The target was the PTS sugar transporter subunit IIA from Bacillales.

Target sequence: MEISEEHIFLNIYVINKKDALKKIAEFAETAGVVTSKKAYYKGLLQREKEVTTGFGNGFSIPHAKLKEVVKPAIFIVKFTNGIDWKALDRQQVNVAIALAIPERDAEVEHLKLLSQISRRLMHDDFCDQLMRSTTKQEIIDLFKTV

Starting minibinder sequence: NREEMNKKIRKQLDKLAKKYGYKSAEELNKALFNGEVELSEKDKIKWDGYVPLYITGEYETEDGKKLLKKIQ

In silico complex, binder last:
């Protein structure tokens, strides 16, 4: 799996989950992935209200499907502080892997991206290496591993 | 509740792992990453559906409910 440097954000300070989602939406707009950061933020928040995306072990997978997404993308955001995400294991979140999914191909692309990330997050060595990473290049190289 | 559904999805993942000779979903996952095993087309569809349902709790969303129906 290939990930762009422009989609990796390190040492990000946020005050809470909503602030994290707002920054993710801003990053996605700046990267040209979404046409409206407000729409993407609302989509991310709405998905969180259905069930937490706080997978566990310090990770979350905030994601949204909407027409304002012009191309599928993932964003890696590493926070300076633990965030209360109401995660399933009750641990704080230190890393968000955010997904932006176009609505027109939603069923196939949604499942494809979510499955690719979920399988990696089920691999403990991948999770440990991502949590310990300190450079964008380390993260890029990590996502290239099978 | 959420814990009950998560256990049900986990059971499906572990059932699939045992079918291929692995002790757990995590062991099957590692073997798939290492190229040590290939799933049938039908089992791959189930795996690719159940893993995200388990990891993200997607079974509670409208999209996840449709997916769960499709792969059961």
């Amino acid at each position: 799996m290939e990930i762009s440097e422009e989609h990796i954000f390190l040492n990000i300070y946020v005050i809470n989950k909503k602030d994290a989602l707002k920054k993710i939406a801003e990053f996605a707009e700046t990267a040209g992935v979404v046409t409206s950061k407000k729409a993407y933020y609302k989509g991310l928040l709405q998905r969180e209200k259905e069930v937490t995306t706080g997978f566990g072990n310090g990770f979350s997978i905030p994601h949204a499907k909407l027409k304002e997404v012009v191309k599928p993308a993932i964003f890696i955001v590493k926070f300076t502080n633990g965030i209360d995400w109401k995660a399933l294991d009750r641990q704080q979140v230190n890393v968000a892997i955010a997904l932006a999914i176009p609505e027109r191909d939603a069923e196939v692309e949604h499942l494809k991206l979510l499955s690719q990330i979920s399988r990696r997050l089920m691999h403990d060595d991948f999770c440990d290496q991502l949590m310990r990473s300190t450079t964008k290049q380390e993260i890029i190289d990590l996502f290239k591993t099978v | 509740n959420r814990e009950e559904m998560n256990k049900k999805i986990r059971k499906q993942l572990d059932k699939l792992a045992k079918k291929y000779g692995y002790k757990s979903a995590e062991e099957l996952n590692k073997a798939l990453f290492n190229g040590e095993v290939e799933l049938s087309e039908k089992d791959k569809i189930k795996w690719d559906g159940y893993v995200p349902l388990y990891i993200t709790g997607e079974y509670e969303t409208e999209d996840g409910k449709k997916l769960l129906k499709k792969i059961q």

Every structure and binding outcome here was computed, not measured.

The first mutant combined P52A and E60A, and its predicted affinity rose sharply. In binder helix 3, proline had rested against target L114 and S115, whereas alanine kept only L114. Loop position 60 still met target V51. The binder also gained contacts from R2 to target V51 and from E58 to target H63. Alanine may have suited the helix better than proline, or removing a charge beside a valine may have helped, but the two effects were not separated. Both mutations entered the baseline, the best design so far.

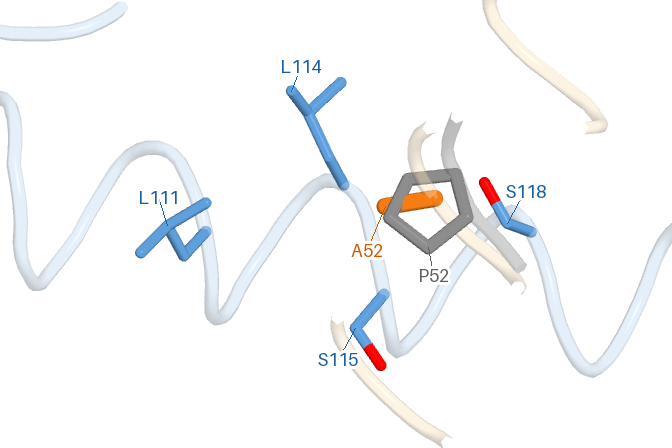
P52A near target L111, L114, S115 and S118, with the old side chain gray, the new one orange and target residues blue. The close-ups each come from a single predicted structure, whose polar contacts are dashed; some don't hold up in repeat predictions, and the text doesn't count them.

N29E with W47I was computed to be strongly unfavorable. In the baseline, N29 of helix 2 hydrogen-bonded to the backbone of target R119, and both it and W47 of helix 3 leaned on target M122. The mutant could not be placed reliably on the target, so its contacts were unknown. The baseline stayed.

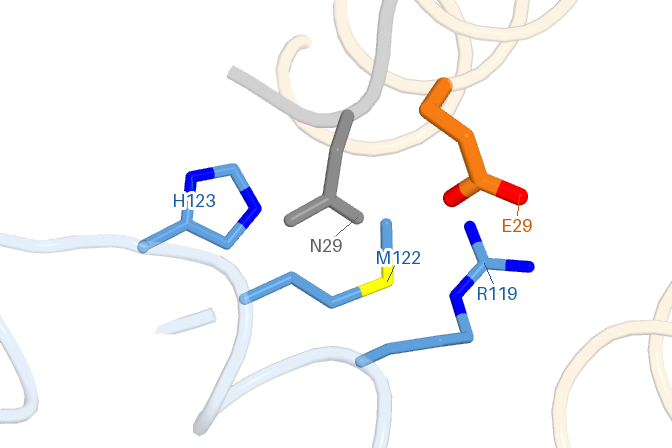
N29E beside target R119, M122 and H123.

R2S with F33R gave a much poorer predicted binder and was dropped. In helix 1, R2 had reached target V51, L88 and the T52 backbone, while serine only grazed V51. In helix 2, F33 had lain against target R119, R120, H123 and V146. Arginine kept the last two and formed a salt bridge with target D125, but binder K30 lost its bridge to target D124. The new charge pair apparently could not make up for these losses.

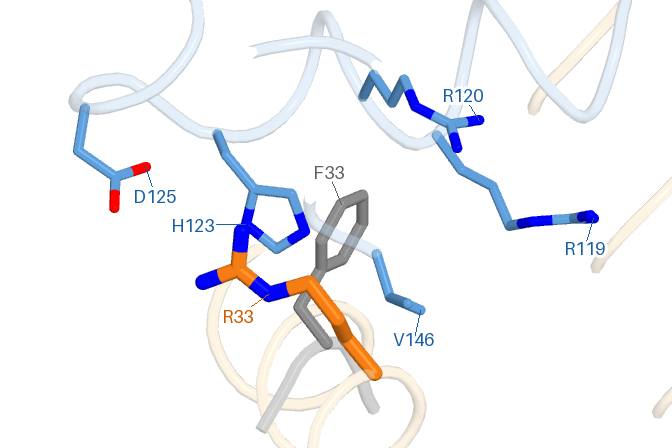
F33R with target R119, R120, H123, D125 and V146.

With E58D alone, the modelled interface improved. This loop residue kept its salt bridge to target R47 and its hydrogen bond to target H63, while giving up target L114. Nearby, binder I55 gained contact with target I61, and binder T56 with target H63. Aspartate carries the same charge on a shorter side chain, which may have let helix 3 settle more closely. D58 joined the baseline.

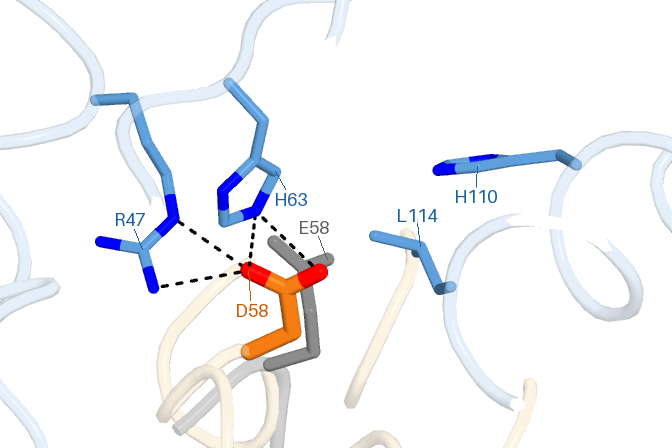
E58D among target R47, H63, H110 and L114.

Predicted affinity fell steeply for E26R with N29D, both in helix 2. E26 had only brushed target M122, and arginine found no lasting partner. D29 touched target H123 but lost the asparagine's contacts with target M122 and the R119 backbone. Aspartate lacks the amide's hydrogen-bond donor, a possible cause. Neither mutation was kept.

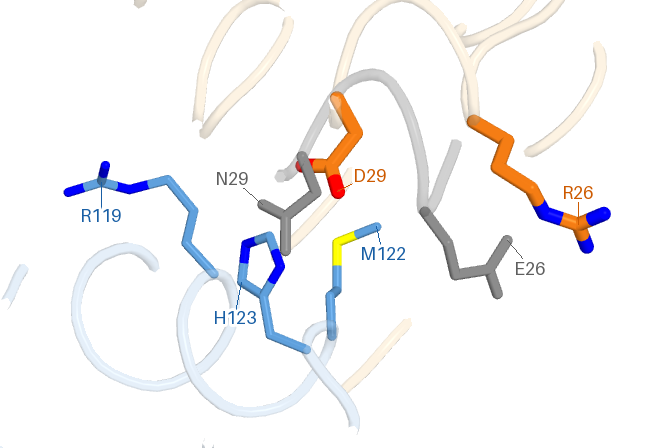
N29D and E26R near target R119, M122 and H123.

Under K30D and T56V, the modelled interface deteriorated greatly, and the baseline stood. Reversing the charge at binder position 30 removed the salt bridge to target D124 and most of the contact with target H123, plausibly because two acids now lay close together. In helix 3, V56 retained the backbone hydrogen bond to target R47 but traded target H63 for L114.

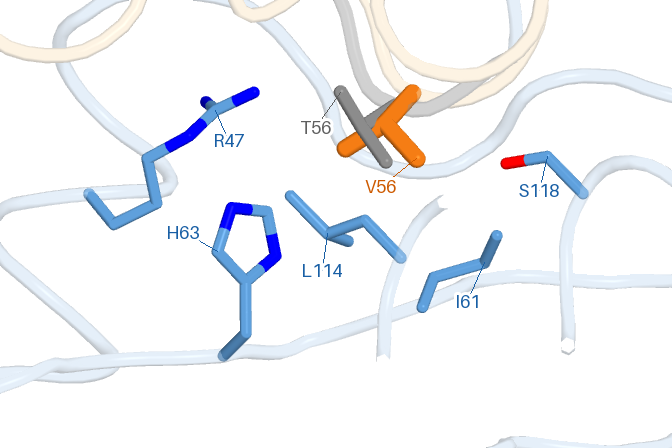
T56V with target R47, I61, H63, L114 and S118.

The pairing of T56Y and Y59F was computed to be highly unfavorable and was set aside. T56 had sat against target H63, while loop residue Y59 had hardly reached target V51. No dependable binding arrangement emerged. A tyrosine ring may have been too bulky for the threonine's space, although Y59F could also have contributed.

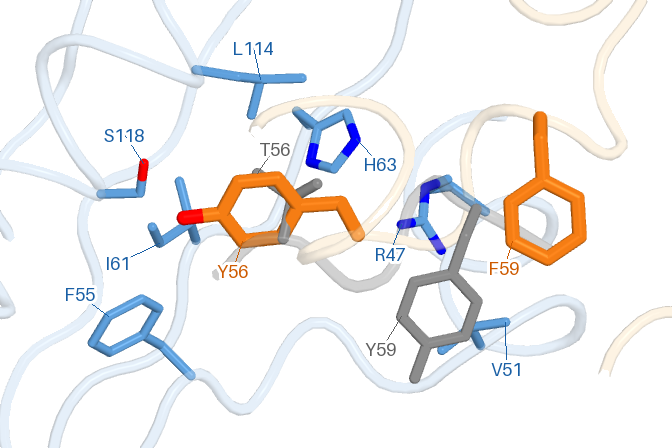
T56Y and Y59F with target R47, V51, H63 and L114.

R2Q with N6Q, both in helix 1, made a better predicted binder. In this baseline R2 had contacted only target V51, and glutamine reached target L88 as well. Q6, one methylene longer than asparagine, turned a glancing approach to L88 into steady contact. In helix 4, binder K70 regained a salt bridge with target E107 seen in the starting design. Long, neutral side chains seemed to suit this nonpolar patch, and both were carried forward.

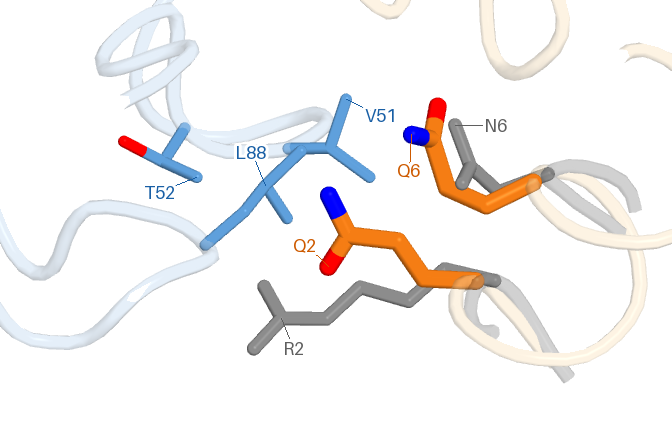
R2Q and N6Q near target V51, T52 and L88.

For L32K with A60D, predicted affinity dropped markedly. L32 in helix 2 had skimmed target R119 and A60 had lain against target V51, but neither charged replacement held a contact. Binder Q2 also lost target L88, and K30 lost its salt bridge. An acid may have been a poor neighbor for the valine, and lysine may have been repelled by the arginine. The baseline was unchanged.

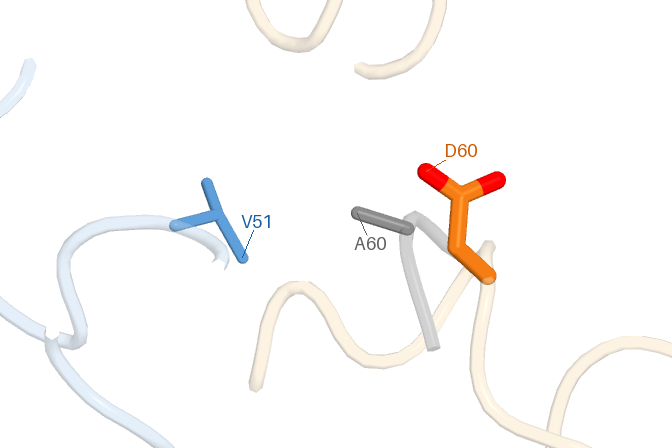
A60D beside target V51.

F33K with I55S was a far poorer predicted binder and was discarded. Binder I55 had nestled among target F55, I61, S118 and L121, and F33 had covered the patch around target R120 and V146. The mutant had no trustworthy docked structure, perhaps because both hydrophobic anchors became polar at once.

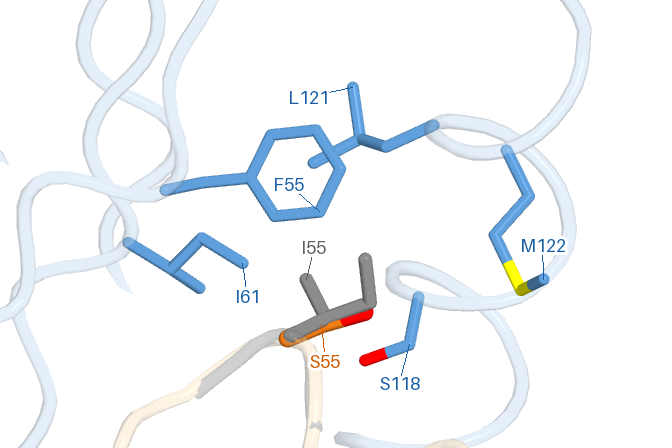
I55S with target F55, I61, S118, L121 and M122.

The modelled interface deteriorated badly with K30L and A52G, so neither was retained. L30 still touched target H123 but could not form a salt bridge with D124. G52 lost target L114 and scarcely met S118, and glycine also tends to loosen a helix. Binder D48 gained a hydrogen bond to target S115 and a salt bridge to R119, but binder N29 and W47 both left target M122.

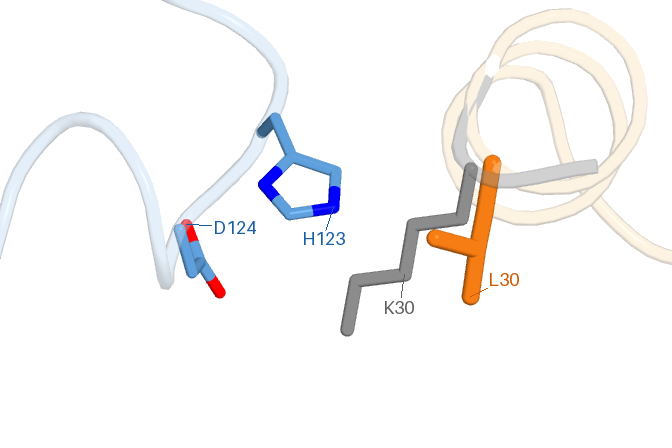
K30L beside target H123 and D124.

Restoring glutamate with D58E lowered predicted affinity. The salt bridge to target R47 and hydrogen bond to target H63 survived, yet neither position 58 nor binder T56 remained snug against that histidine. This agreed with the earlier swap in pointing to side-chain length, and aspartate stayed.

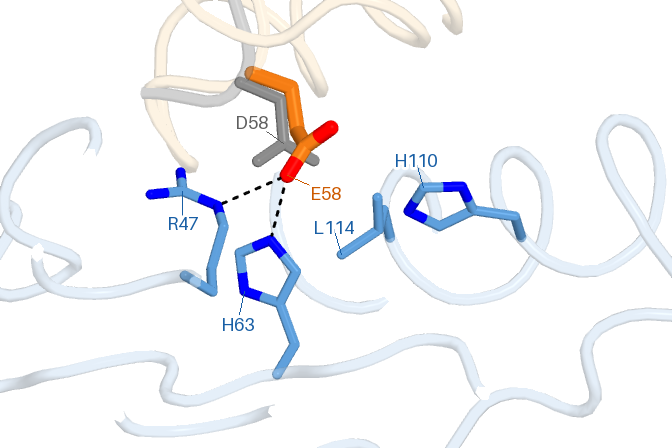
D58E among target R47, H63, H110 and L114.

L32F with Y54H was computed to be unfavorable and was not adopted. F32 lost the leucine's faint contact with target R119. In helix 3, Y54 had lain against target M122, but the smaller, more polar histidine made no stable contact. Binder I55 also slipped from target I61, suggesting a less secure seat for the helix.

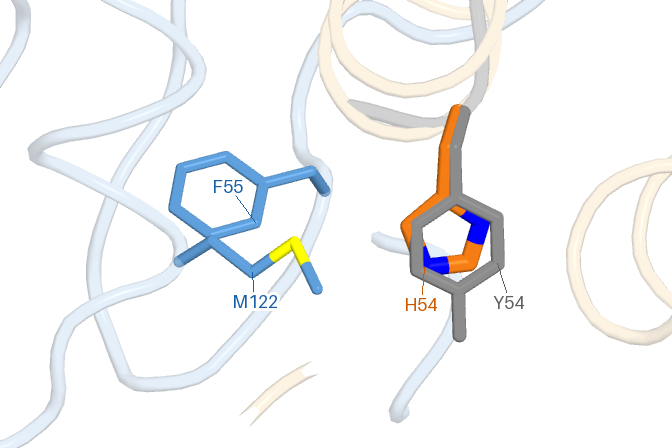
Y54H near target F55 and M122.

Y54F together with I55L caused a large fall in predicted affinity. F54 no longer held target M122. L55 kept target F55 and S118 but exchanged I61 and L121 for M122. Though both mutations were chemically conservative, the loss of a hydroxyl or the shifted branch point may have altered the fit. The baseline kept Y54 and I55.

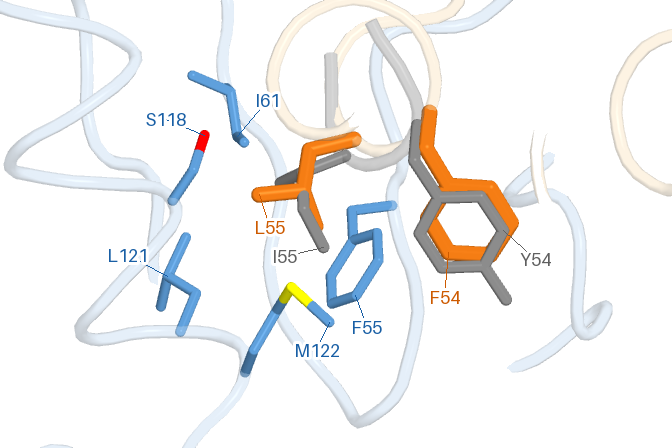
I55L and Y54F with target F55, I61, S118, L121 and M122.

N29R with I55W produced a much poorer predicted binder, leaving the baseline in place. No reliable complex could be modelled. Tryptophan may have overfilled the isoleucine's pocket by target I61 and L121, and arginine may not have reproduced the asparagine's bond to the target R119 backbone.

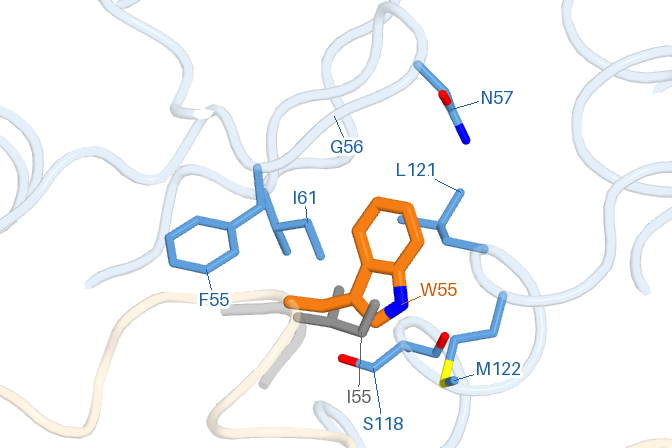
I55W with target F55, I61, S118, L121 and M122.

With Q2Y and F33D, predicted affinity fell, and the mutant was passed over. Y2 kept target V51 but lost L88. D33 formed a salt bridge with target R119 and a hydrogen bond with H123, while losing R120, and binder K30 let go of target H123 and D124. The decline was smaller than in the mutants carrying R33 or K33. An acid may suit this arginine-rich patch better than a base, though the accompanying mutations differed.

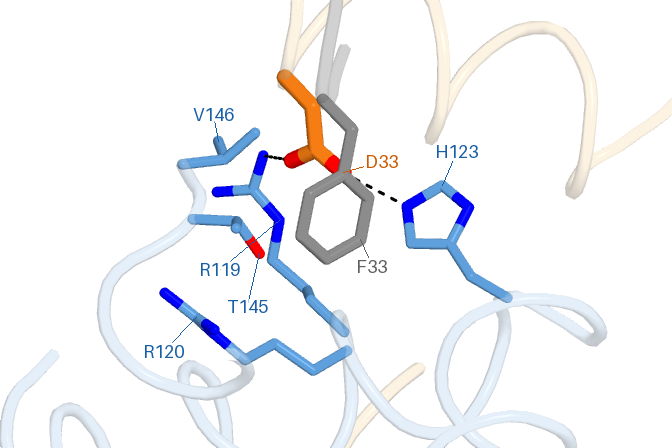
F33D with target R119, R120, H123, T145 and V146.

D48Q on its own was computed to be unfavorable. Both side chains touched target S115 from helix 3, so the contacts did not explain the result. Weaker attraction to nearby target R119 was one possibility. D48 remained.

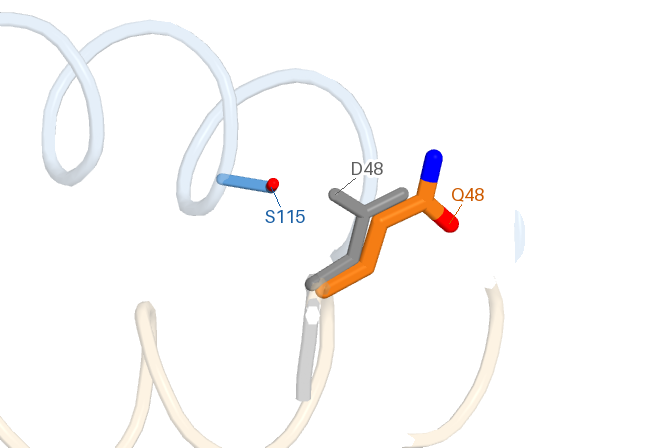
D48Q beside target S115.

The modelled interface deteriorated substantially with A25V and N29H in helix 2. V25 made firmer contact with target M122 than alanine had. H29, however, moved to target H123, losing M122 and the hydrogen bond to the R119 backbone, and binder K30 lost its salt bridge. The added hydrophobic contact seemed insufficient to compensate, and neither mutation was kept.

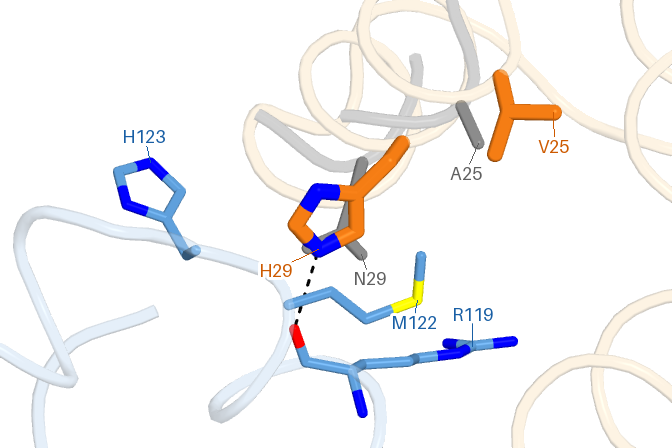
N29H and A25V near target R119, M122 and H123.

The best design carried R2Q, N6Q, P52A, E58D and E60A. It had a confidently modelled interface and was a far better predicted binder than the start.

Final sequence: NQEEMQKKIRKQLDKLAKKYGYKSAEELNKALFNGEVELSEKDKIKWDGYVALYITGDYATEDGKKLLKKIQ

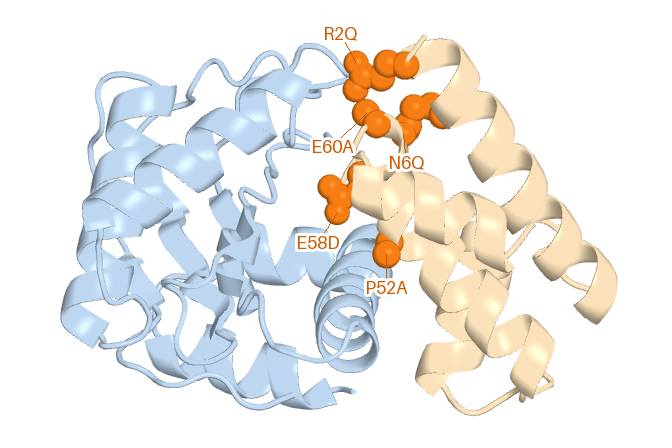
The whole final complex, with the target pale blue, the binder pale orange and side chains that differ from the start as orange spheres.

Against this target, the predictions favored a hydrophobic center: binder I55 among target F55, I61 and L121, binder V51, W47 and Y54 around target M122, and binder F33 over target R119, R120, H123 and V146. Around it they favored matched polar groups, with N29 bonding to the target R119 backbone, K30 paired with target D124, and a short acid at 58 engaging target R47 and H63. Aspartate was preferred to glutamine at 48. Alanines at 52 and 60 and glutamines at 2 and 6 suited the target's L114, V51 and L88, although each pair was only introduced together.

The predictions disfavored mutants that replaced N29 or K30, reshaped I55 or T56, or put a charge at 33. Most of these carried a second mutation, so the individual preferences remained inferences. New salt bridges did not rescue predicted affinity when established contacts were lost.